# A nanobody against a DUF4440 domain-containing protein

The starting design is a nanobody (VHH) that sits against a DUF4440 domain-containing protein from Streptomycetaceae, mainly through its CDR3 loop.

Target sequence: MSALMERLTAWAAAERSGDAAALDGLLHQEFRGVGPFGFVLDREQWLRRFADGLHYSEFAFTSDFDIREVTGTAVVIGTQVQSGSYQGRPTDGSFRVTLILTGGPQWRLLGAHLSLRTPPAAPAAAS

Starting nanobody: QVQLVESGGGLVQAGGSLRLSCAASGRTDSILVMGWFRQAPGKEREFVAAIIWSDGSTYYADSVKGRFTISRDNAKNTVYLQMNSLKPEDTAVYYCAAITNPYAAFFGFSGFDYWGQGTQVTVSS

The predicted pose of the binder on its target:
């Protein structure tokens, strides 16, 4: 497994488990996260999400389209599928995600950009 | 907090047009995103369109792109859905919805936390 793939795996695991301390070690100091409606979280806000009530019951990231690496920079496009809650509200969704990593071979996330995919059929009502 | 009231639904022939309105009241200064969802009988509720309140950026489901237009009137705290070239498969209850929490907005369609009671749109063939 390449150093880049190991870093992506560690990032997905930290997101899934809500491990802000692990995520802190994976983010570049200038990290920015952009949500599917264009709202921007800075590094501190991104790390604070789990303490603020974000909990994933499912989190999967697949690089089913593209990994491009150019001279210490990587751009990864994939699909993020998630289930969970934020302060009691469902956060279920599927997003196209671009990840930007820099400083290879030690790779840190410089950016994450989520975009809305074609709206999925809403999940079946829980009963 | 925030109350949403839809209006403008009705019966229309295929190929026709309707304009839905959604008036917001209460703590309207907290609104970050307004949007429309729809639910046909026996189907899951689905996203239709959204507008970012601060800059007017718009988002559409693929099934309605080019036919539906979301717009806003900030002075009236009202969002509109102009529905053109209507098809029988557009038949549904249309719900207005809002996001008022910046972190909830980060979850896309799941971030909508206020909902109207819905307005029926029926498109006959």
């Amino acid at each position: 497994m390449s150093a880049l793939m190991e870093r992506l795996t560690a990032w997905a695991a930290a997101e899934r488990s809500g491990d802000a301390a692990a995520l802190d070690g994976l983010l570049h100091q200038e990290f920015r996260g952009v949500g599917p409606f264009g709202f921007v979280l800075d590094r501190e806000q991104w790390l604070r999400r789990f303490a603020d009530g974000l909990h994933y019951s499912e989190f999967a990231f697949t690089s089913d389209f593209d990994i491009r690496e150019v001279t210490g920079t990587a751009v990864v496009i994939g699909t993020q599928v998630q289930s969970g809650s934020y302060q009691g509200r469902p956060t279920d969704g599927s997003f196209r995600v671009t990840l930007i990593l820099t400083g290879g071979p030690q790779w840190r996330l410089l950016g994450a950009h989520l975009s809305l995919r074609t709206p999925p059929a809403a999940p079946a009502a829980a009963s | 907090q925030v109350q949403l009231v839809e209006s403008g639904g009705g019966l229309v022939q295929a190929g026709g047009s309707l304009r839905l309105s959604c008036a917001a009241s209460g703590r309207t200064d907290s609104i970050l995103v307004m949007g429309w969802f729809r639910q046909a009988p026996g189907k899951e509720r689905e996203f239709v369109a959204a507008i970012i309140w601060s800059d007017g950026s718009t988002y559409y489901a693929d099934s309605v792109k080019g036919r539906f237009t979301i717009s806003r009137d900030n002075a009236k705290n009202t969002v509109y859905l102009q529905m053109n070239s209507l098809k029988p498969e557009d038949t549904a209850v249309y719900y207005c919805a809002a996001i008022t929490n910046p972190y909830a907005a980060f979850f896309g369609f799941s971030g909508f936390d206020y909902w109207g009671q819905g307005t029926q749109v029926t498109v006959s063939s």

The target's F37 is surrounded by binder residues, including V33 in CDR1, I52 and Y59 in CDR2, and I99, F109 and F112 in CDR3. Nearby, the binder's Y103, F106 and F107 cover a surface that includes target L41, W46, L54 and Y86. Numbering runs sequentially along each chain, without an antibody scheme.

Every structure and binding effect described here is predicted by computation rather than measured. Each mutant is made from, and compared with, the best design so far, called the template.

## 1. G108H and F109M

What happens when CDR3 takes G108H and F109M together?

Result: The mutant ranks far lower, and the template stays. Binder G108 lightly brushes target P36, F37, F95 and L116, while F109 rests on F37, L116, P119 and P120. The mutant cannot be placed reliably. Crowding by histidine and loss of the phenyl ring are both plausible causes.

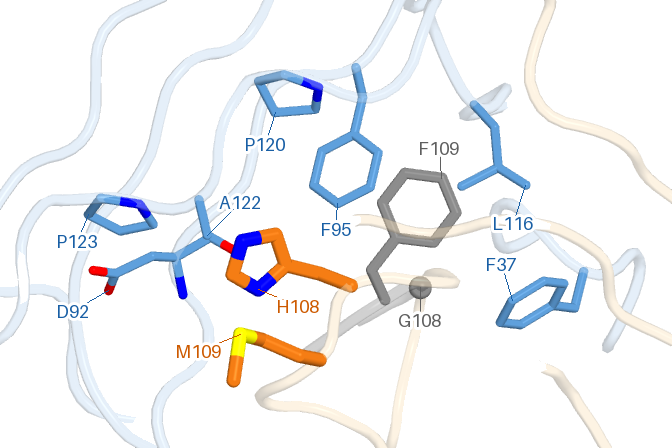
G108H and F109M laid onto the template's pose near target F37, F95 and L116, with old side chains gray, new ones orange and target residues blue. In every panel, a dashed line is a polar contact in that particular model; the text counts only contacts that most of the models share.

## 2. Y103D and A105P

How does the CDR3 pair Y103D and A105P fare?

Result: It underperforms in silico and is dropped. In the template, Y103 lies against target L41 and Y86 and hydrogen-bonds to R48, while A105 touches F39. No dependable pose emerges for the mutant. Aspartate offers little packing surface and proline restricts the backbone, so either could be responsible.

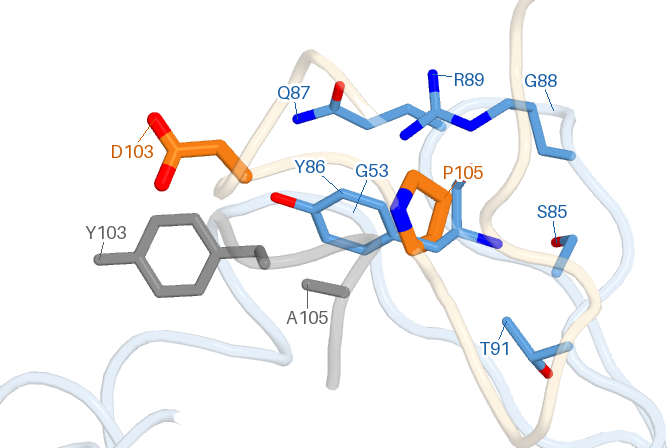
Y103D and A105P overlaid on the template's pose, with target Y86, R89 and T91.

## 3. Y59G

What does Y59G do in CDR2?

Result: Predicted affinity falls, so Y59 stays. This tyrosine hydrogen-bonds to the backbone of target F37 and packs against F37 and L116. The mutant's placement is uncertain, but glycine has neither ring nor hydroxyl, which probably explains the loss.

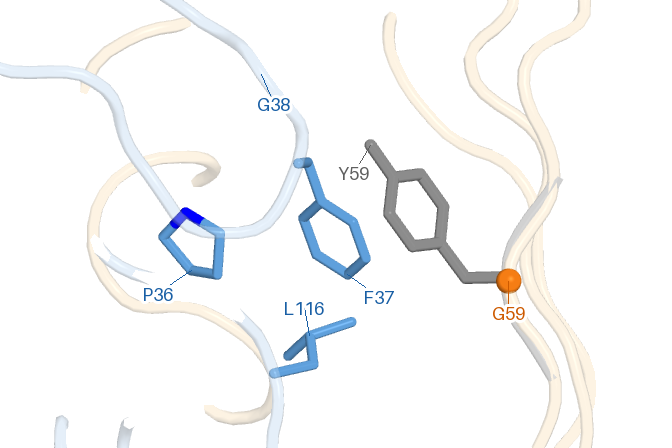
Y59G laid onto the template's pose beside target P36, F37, G38 and L116.

## 4. F109I and S110L

Where do F109I and S110L, both in CDR3, leave the design?

Result: The pair is expected to hurt and is not kept. Binder F109 meets target F37, L116, P119 and P120, while S110 touches T91 and hydrogen-bonds to the D92 backbone. Isoleucine lacks the flat ring and leucine the hydroxyl, though without a trustworthy pose or separate mutants neither can be singled out.

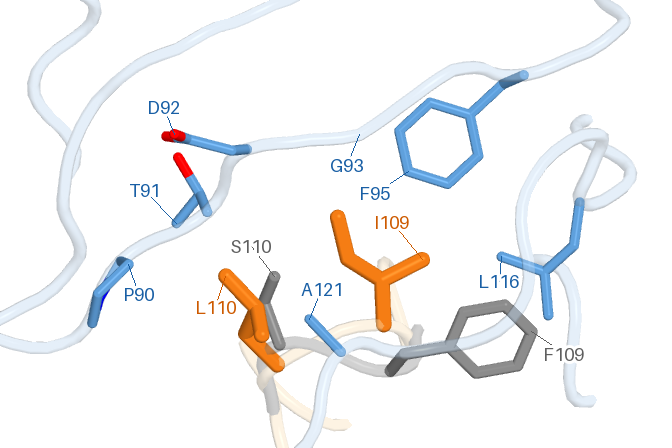
F109I and S110L with target T91, D92, F95 and L116.

## 5. V33M and A104S

What follows from V33M in CDR1 with A104S in CDR3?

Result: The mutant outperforms the template in silico, and both mutations carry forward. M33 contacts target F37 and F39 as valine does, and S104, like alanine, only grazes Y86 and R89. Elsewhere, binder F106 gains contact with target F39, and binder D113 forms a salt bridge with R89. The longer, flexible methionine may fit the aromatic pair better, but serine's share cannot be separated.

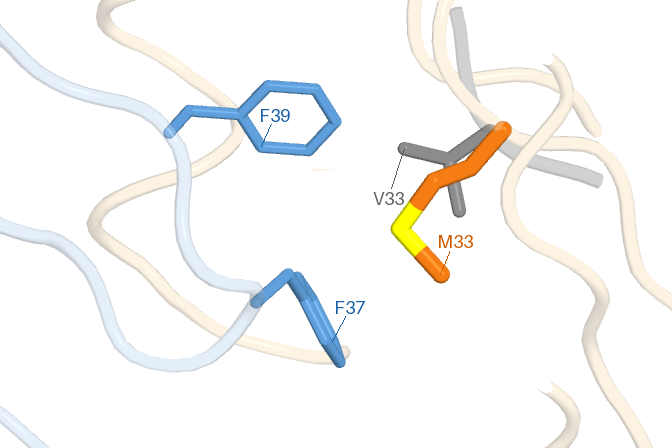
V33M beside target F37 and F39.

## 6. F109P

How does CDR3 respond to F109P alone?

Result: This is a large predicted loss, and the template is unchanged. The ring that lies against target F37, L116, P119 and P120 is gone, and the nanobody has no reliable placement. Every replacement of F109 so far accompanies a loss, suggesting that the ring matters, though proline may also distort the loop.

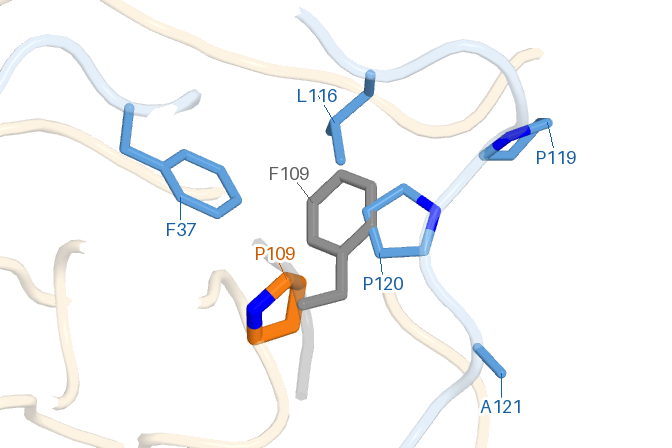
F109P with target F37, L116, P119 and P120.

## 7. Y103E and F109L

What is the effect of combining Y103E and F109L in CDR3?

Result: Predicted affinity falls sharply, and neither is kept. In the current template, Y103 contacts target L41, Q45, R49, D52 and Y86, with a hydrogen bond to D52, and F109 still covers the patch around F37 and L116. The mutant's pose is unresolved. Removing both rings probably costs packing that glutamate and leucine cannot replace.

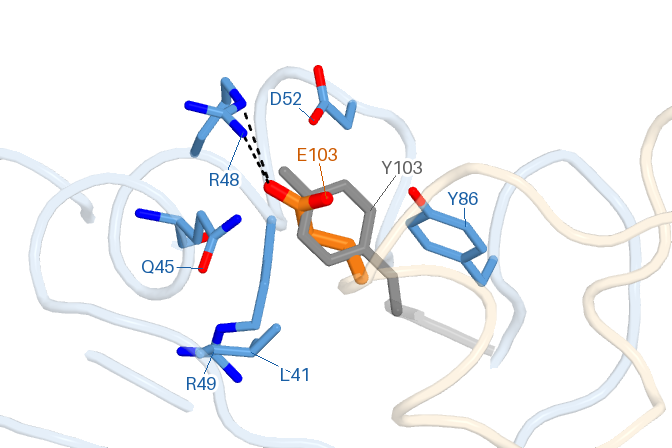
Y103E among target L41, Q45, R48, R49, D52 and Y86.

## 8. A105S

What comes of adding a hydroxyl to CDR3 through A105S?

Result: The mutant ranks far higher and becomes the template. Both alanine and serine rest against target F39, so the contacts do not explain the gain. The hydroxyl might steady the loop while remaining small enough to fit, but that is conjecture.

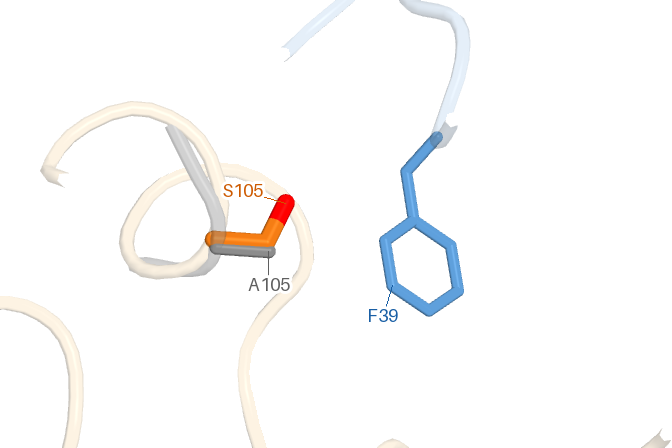
A105S next to target F39.

## 9. F107Q

How does F107Q in CDR3 compare?

Result: It is expected to hurt, so F107 remains. Phenylalanine packs against target L54, Y86 and T91. Glutamine keeps T91 and adds a hydrogen bond to Q82, but loses L54 and Y86, while binder S104 picks up contact with Y86. The new interactions apparently fail to repay the lost hydrophobic packing.

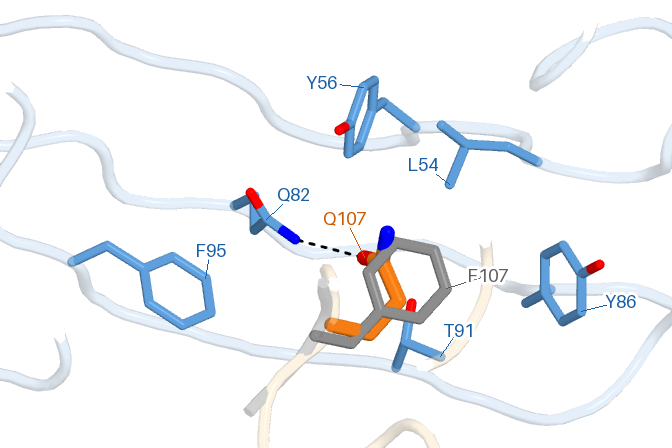
F107Q with target L54, Q82, Y86 and T91.

## 10. I52P and F106P

What happens with I52P in CDR2 and F106P in CDR3?

Result: The mutant underperforms by a wide margin in silico and is discarded. In the template, I52 only skims target F37 and F39, whereas F106 lies across G33, V34, G35, F39, L41 and W46. The mutant adopts a different pose, with P52 making no lasting contact and P106 meeting F37 and F39. The target's glycines probably leave room for a ring to lie against the strand, a fit proline cannot copy, although I52P may also contribute.

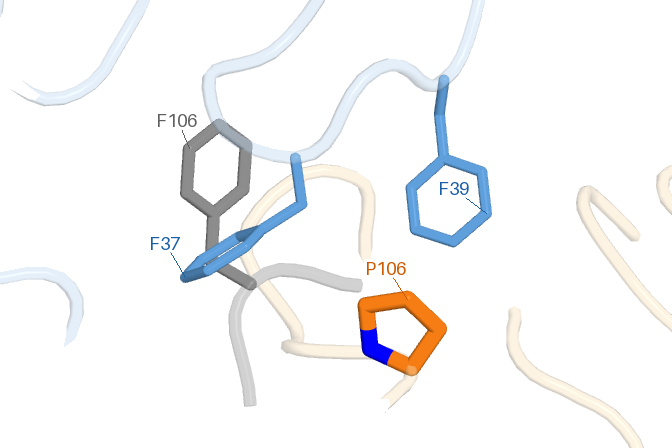
F106P near target F37 and F39, with the old binder laid onto the new pose.

## 11. F107N and G108W

How do the neighboring CDR3 mutations F107N and G108W fare?

Result: Together they bring a large predicted loss, and the template holds. Asparagine replaces the ring that meets target L54, Y86 and T91, and tryptophan adds bulk where glycine just reaches P36, F37, F95 and L116. No convincing pose is found, so lost packing and crowding remain inferences.

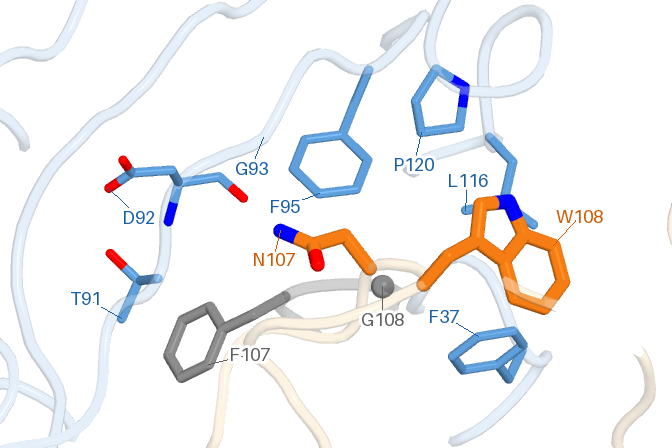
F107N and G108W overlaid on the template's pose, with target F37, T91, F95 and L116.

## 12. F107H

What does exchanging one CDR3 ring for another, F107H, do?

Result: Predicted affinity falls steeply, and phenylalanine stays. Its contacts with target L54, Y86 and T91 give way to an uncertain placement. Histidine is smaller and more polar, so this result and F107Q together suggest that the site favors a hydrophobic side chain, and that aromaticity alone is insufficient.

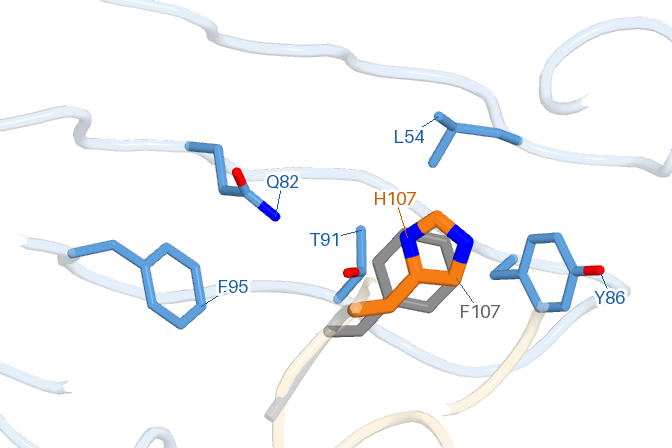
F107H among target L54, Q82, Y86, T91 and F95.

## 13. M33V and S105P

What if CDR1 reverts through M33V while CDR3 takes S105P?

Result: The mutant ranks far lower and is set aside. Template M33 touches target F37 and F39, and S105 touches F39, but the mutant's contacts cannot be assigned with confidence. Both mutants carrying proline at 105 lose ground, hinting at backbone strain, yet each has a second mutation. This one also gives up the favorable serine.

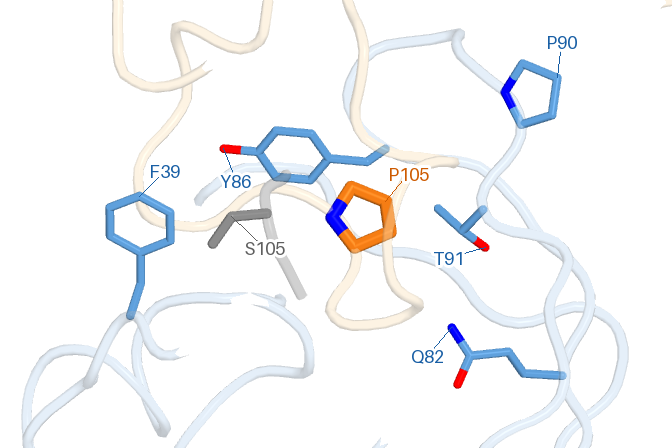
S105P laid onto the template's pose, with target F39, Q82 and Y86.

## 14. D29F and P102I

Where does D29F in CDR1, paired with P102I in CDR3, lead?

Result: Predicted affinity rises, and both mutations join the template. Binder position 29 makes no steady target contact before or after. P102 only brushes target L41, whereas I102 packs against both F39 and L41. A branched hydrophobic side chain suits that nonpolar strand surface and offers a plausible explanation, though an indirect effect of D29F is not excluded.

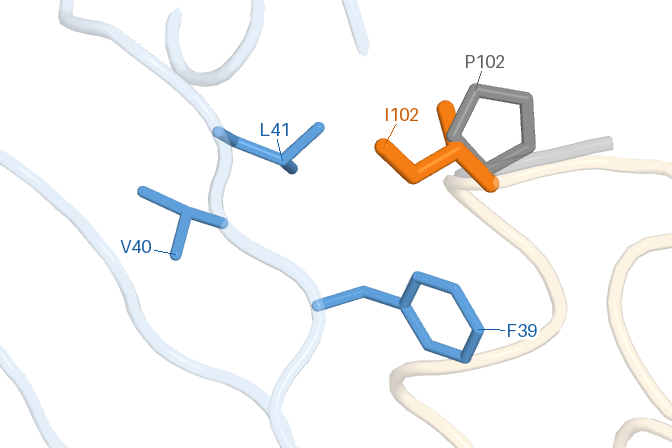
P102I beside target F39, V40 and L41.

## 15. F112V

What is the effect of F112V, late in CDR3?

Result: It is expected to hurt badly and is not adopted. F112 makes only glancing contact with target F37 in this template, and valine makes no steady contact. So small a difference does not explain the outcome. The ring may instead support the shape of CDR3 from within.

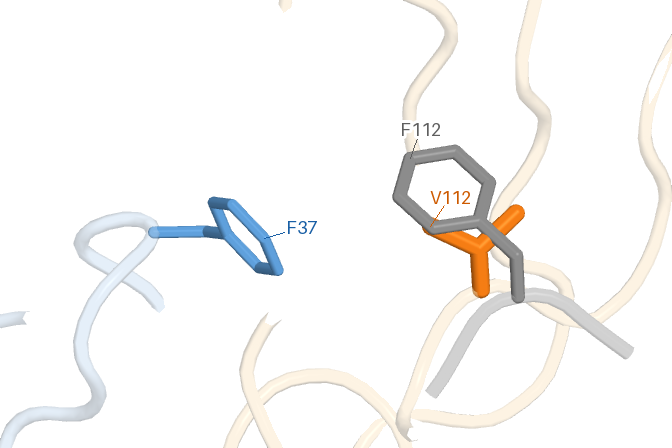
F112V with target F37.

## 16. S57T and D113Q

How do S57T in CDR2 and D113Q in CDR3 compare with the template?

Result: The mutant ranks about the same, and the template is retained. Neither serine nor threonine at 57 steadily engages the target. Binder D113 packs against target R89 and forms a salt bridge with it, while Q113 makes a backbone hydrogen bond to that residue. The charge pair therefore appears replaceable.

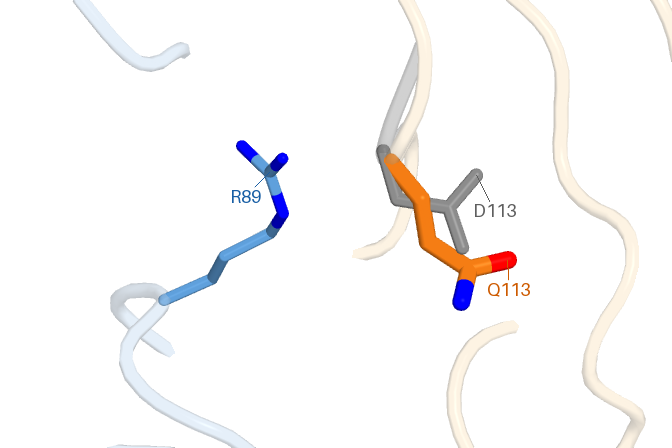
D113Q with target R89.

## The final design and what the target wants

The best design is mutant 14, which carries D29F, V33M, P102I, A104S and A105S. It ranks far higher than the start, and its interface is predicted with confidence.

Final nanobody: QVQLVESGGGLVQAGGSLRLSCAASGRTFSILMMGWFRQAPGKEREFVAAIIWSDGSTYYADSVKGRFTISRDNAKNTVYLQMNSLKPEDTAVYYCAAITNIYSSFFGFSGFDYWGQGTQVTVSS

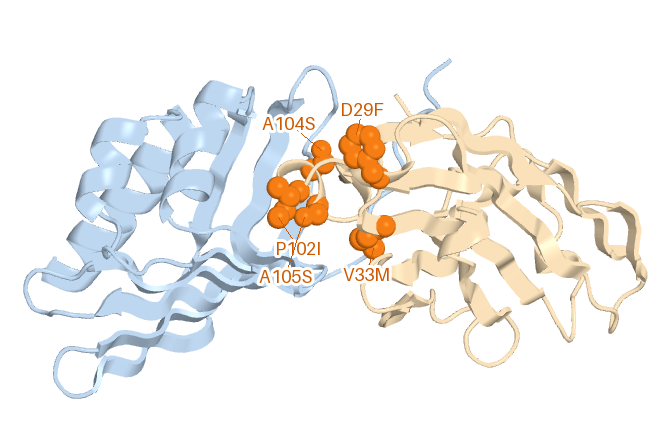
The whole final complex, with the target pale blue, the binder pale orange and side chains that differ from the start as orange spheres.

The predictions favor a CDR3 rich in aromatic rings. Binder Y103 lies along the target helix bearing Q45, R49 and D52, F106 covers the strand from G33 to G35, F107 meets L54 and Y86, and F109 meets F37 and L116. In CDR2, Y59 supplies both a ring and a hydrogen bond to target F37. Single mutations support keeping Y59, F107, F109 and, despite its scant contact, F112. The case for Y103 and F106 rests on paired mutations.

Around target F37, F39 and L41, the predictions favor a small serine at binder position 105 and, less certainly, hydrophobic methionine at 33 and isoleucine at 102. Among the polar contacts, binder S110 offers a hydrogen bond to the target's D92 backbone, while position 113 appears to accept aspartate or glutamine.

The computed results argue against polar replacements for F107 and against trading the interface rings for smaller or acidic side chains. New prolines at the interface and bulky residues at G108 also look best avoided, although most of that evidence comes from double mutants.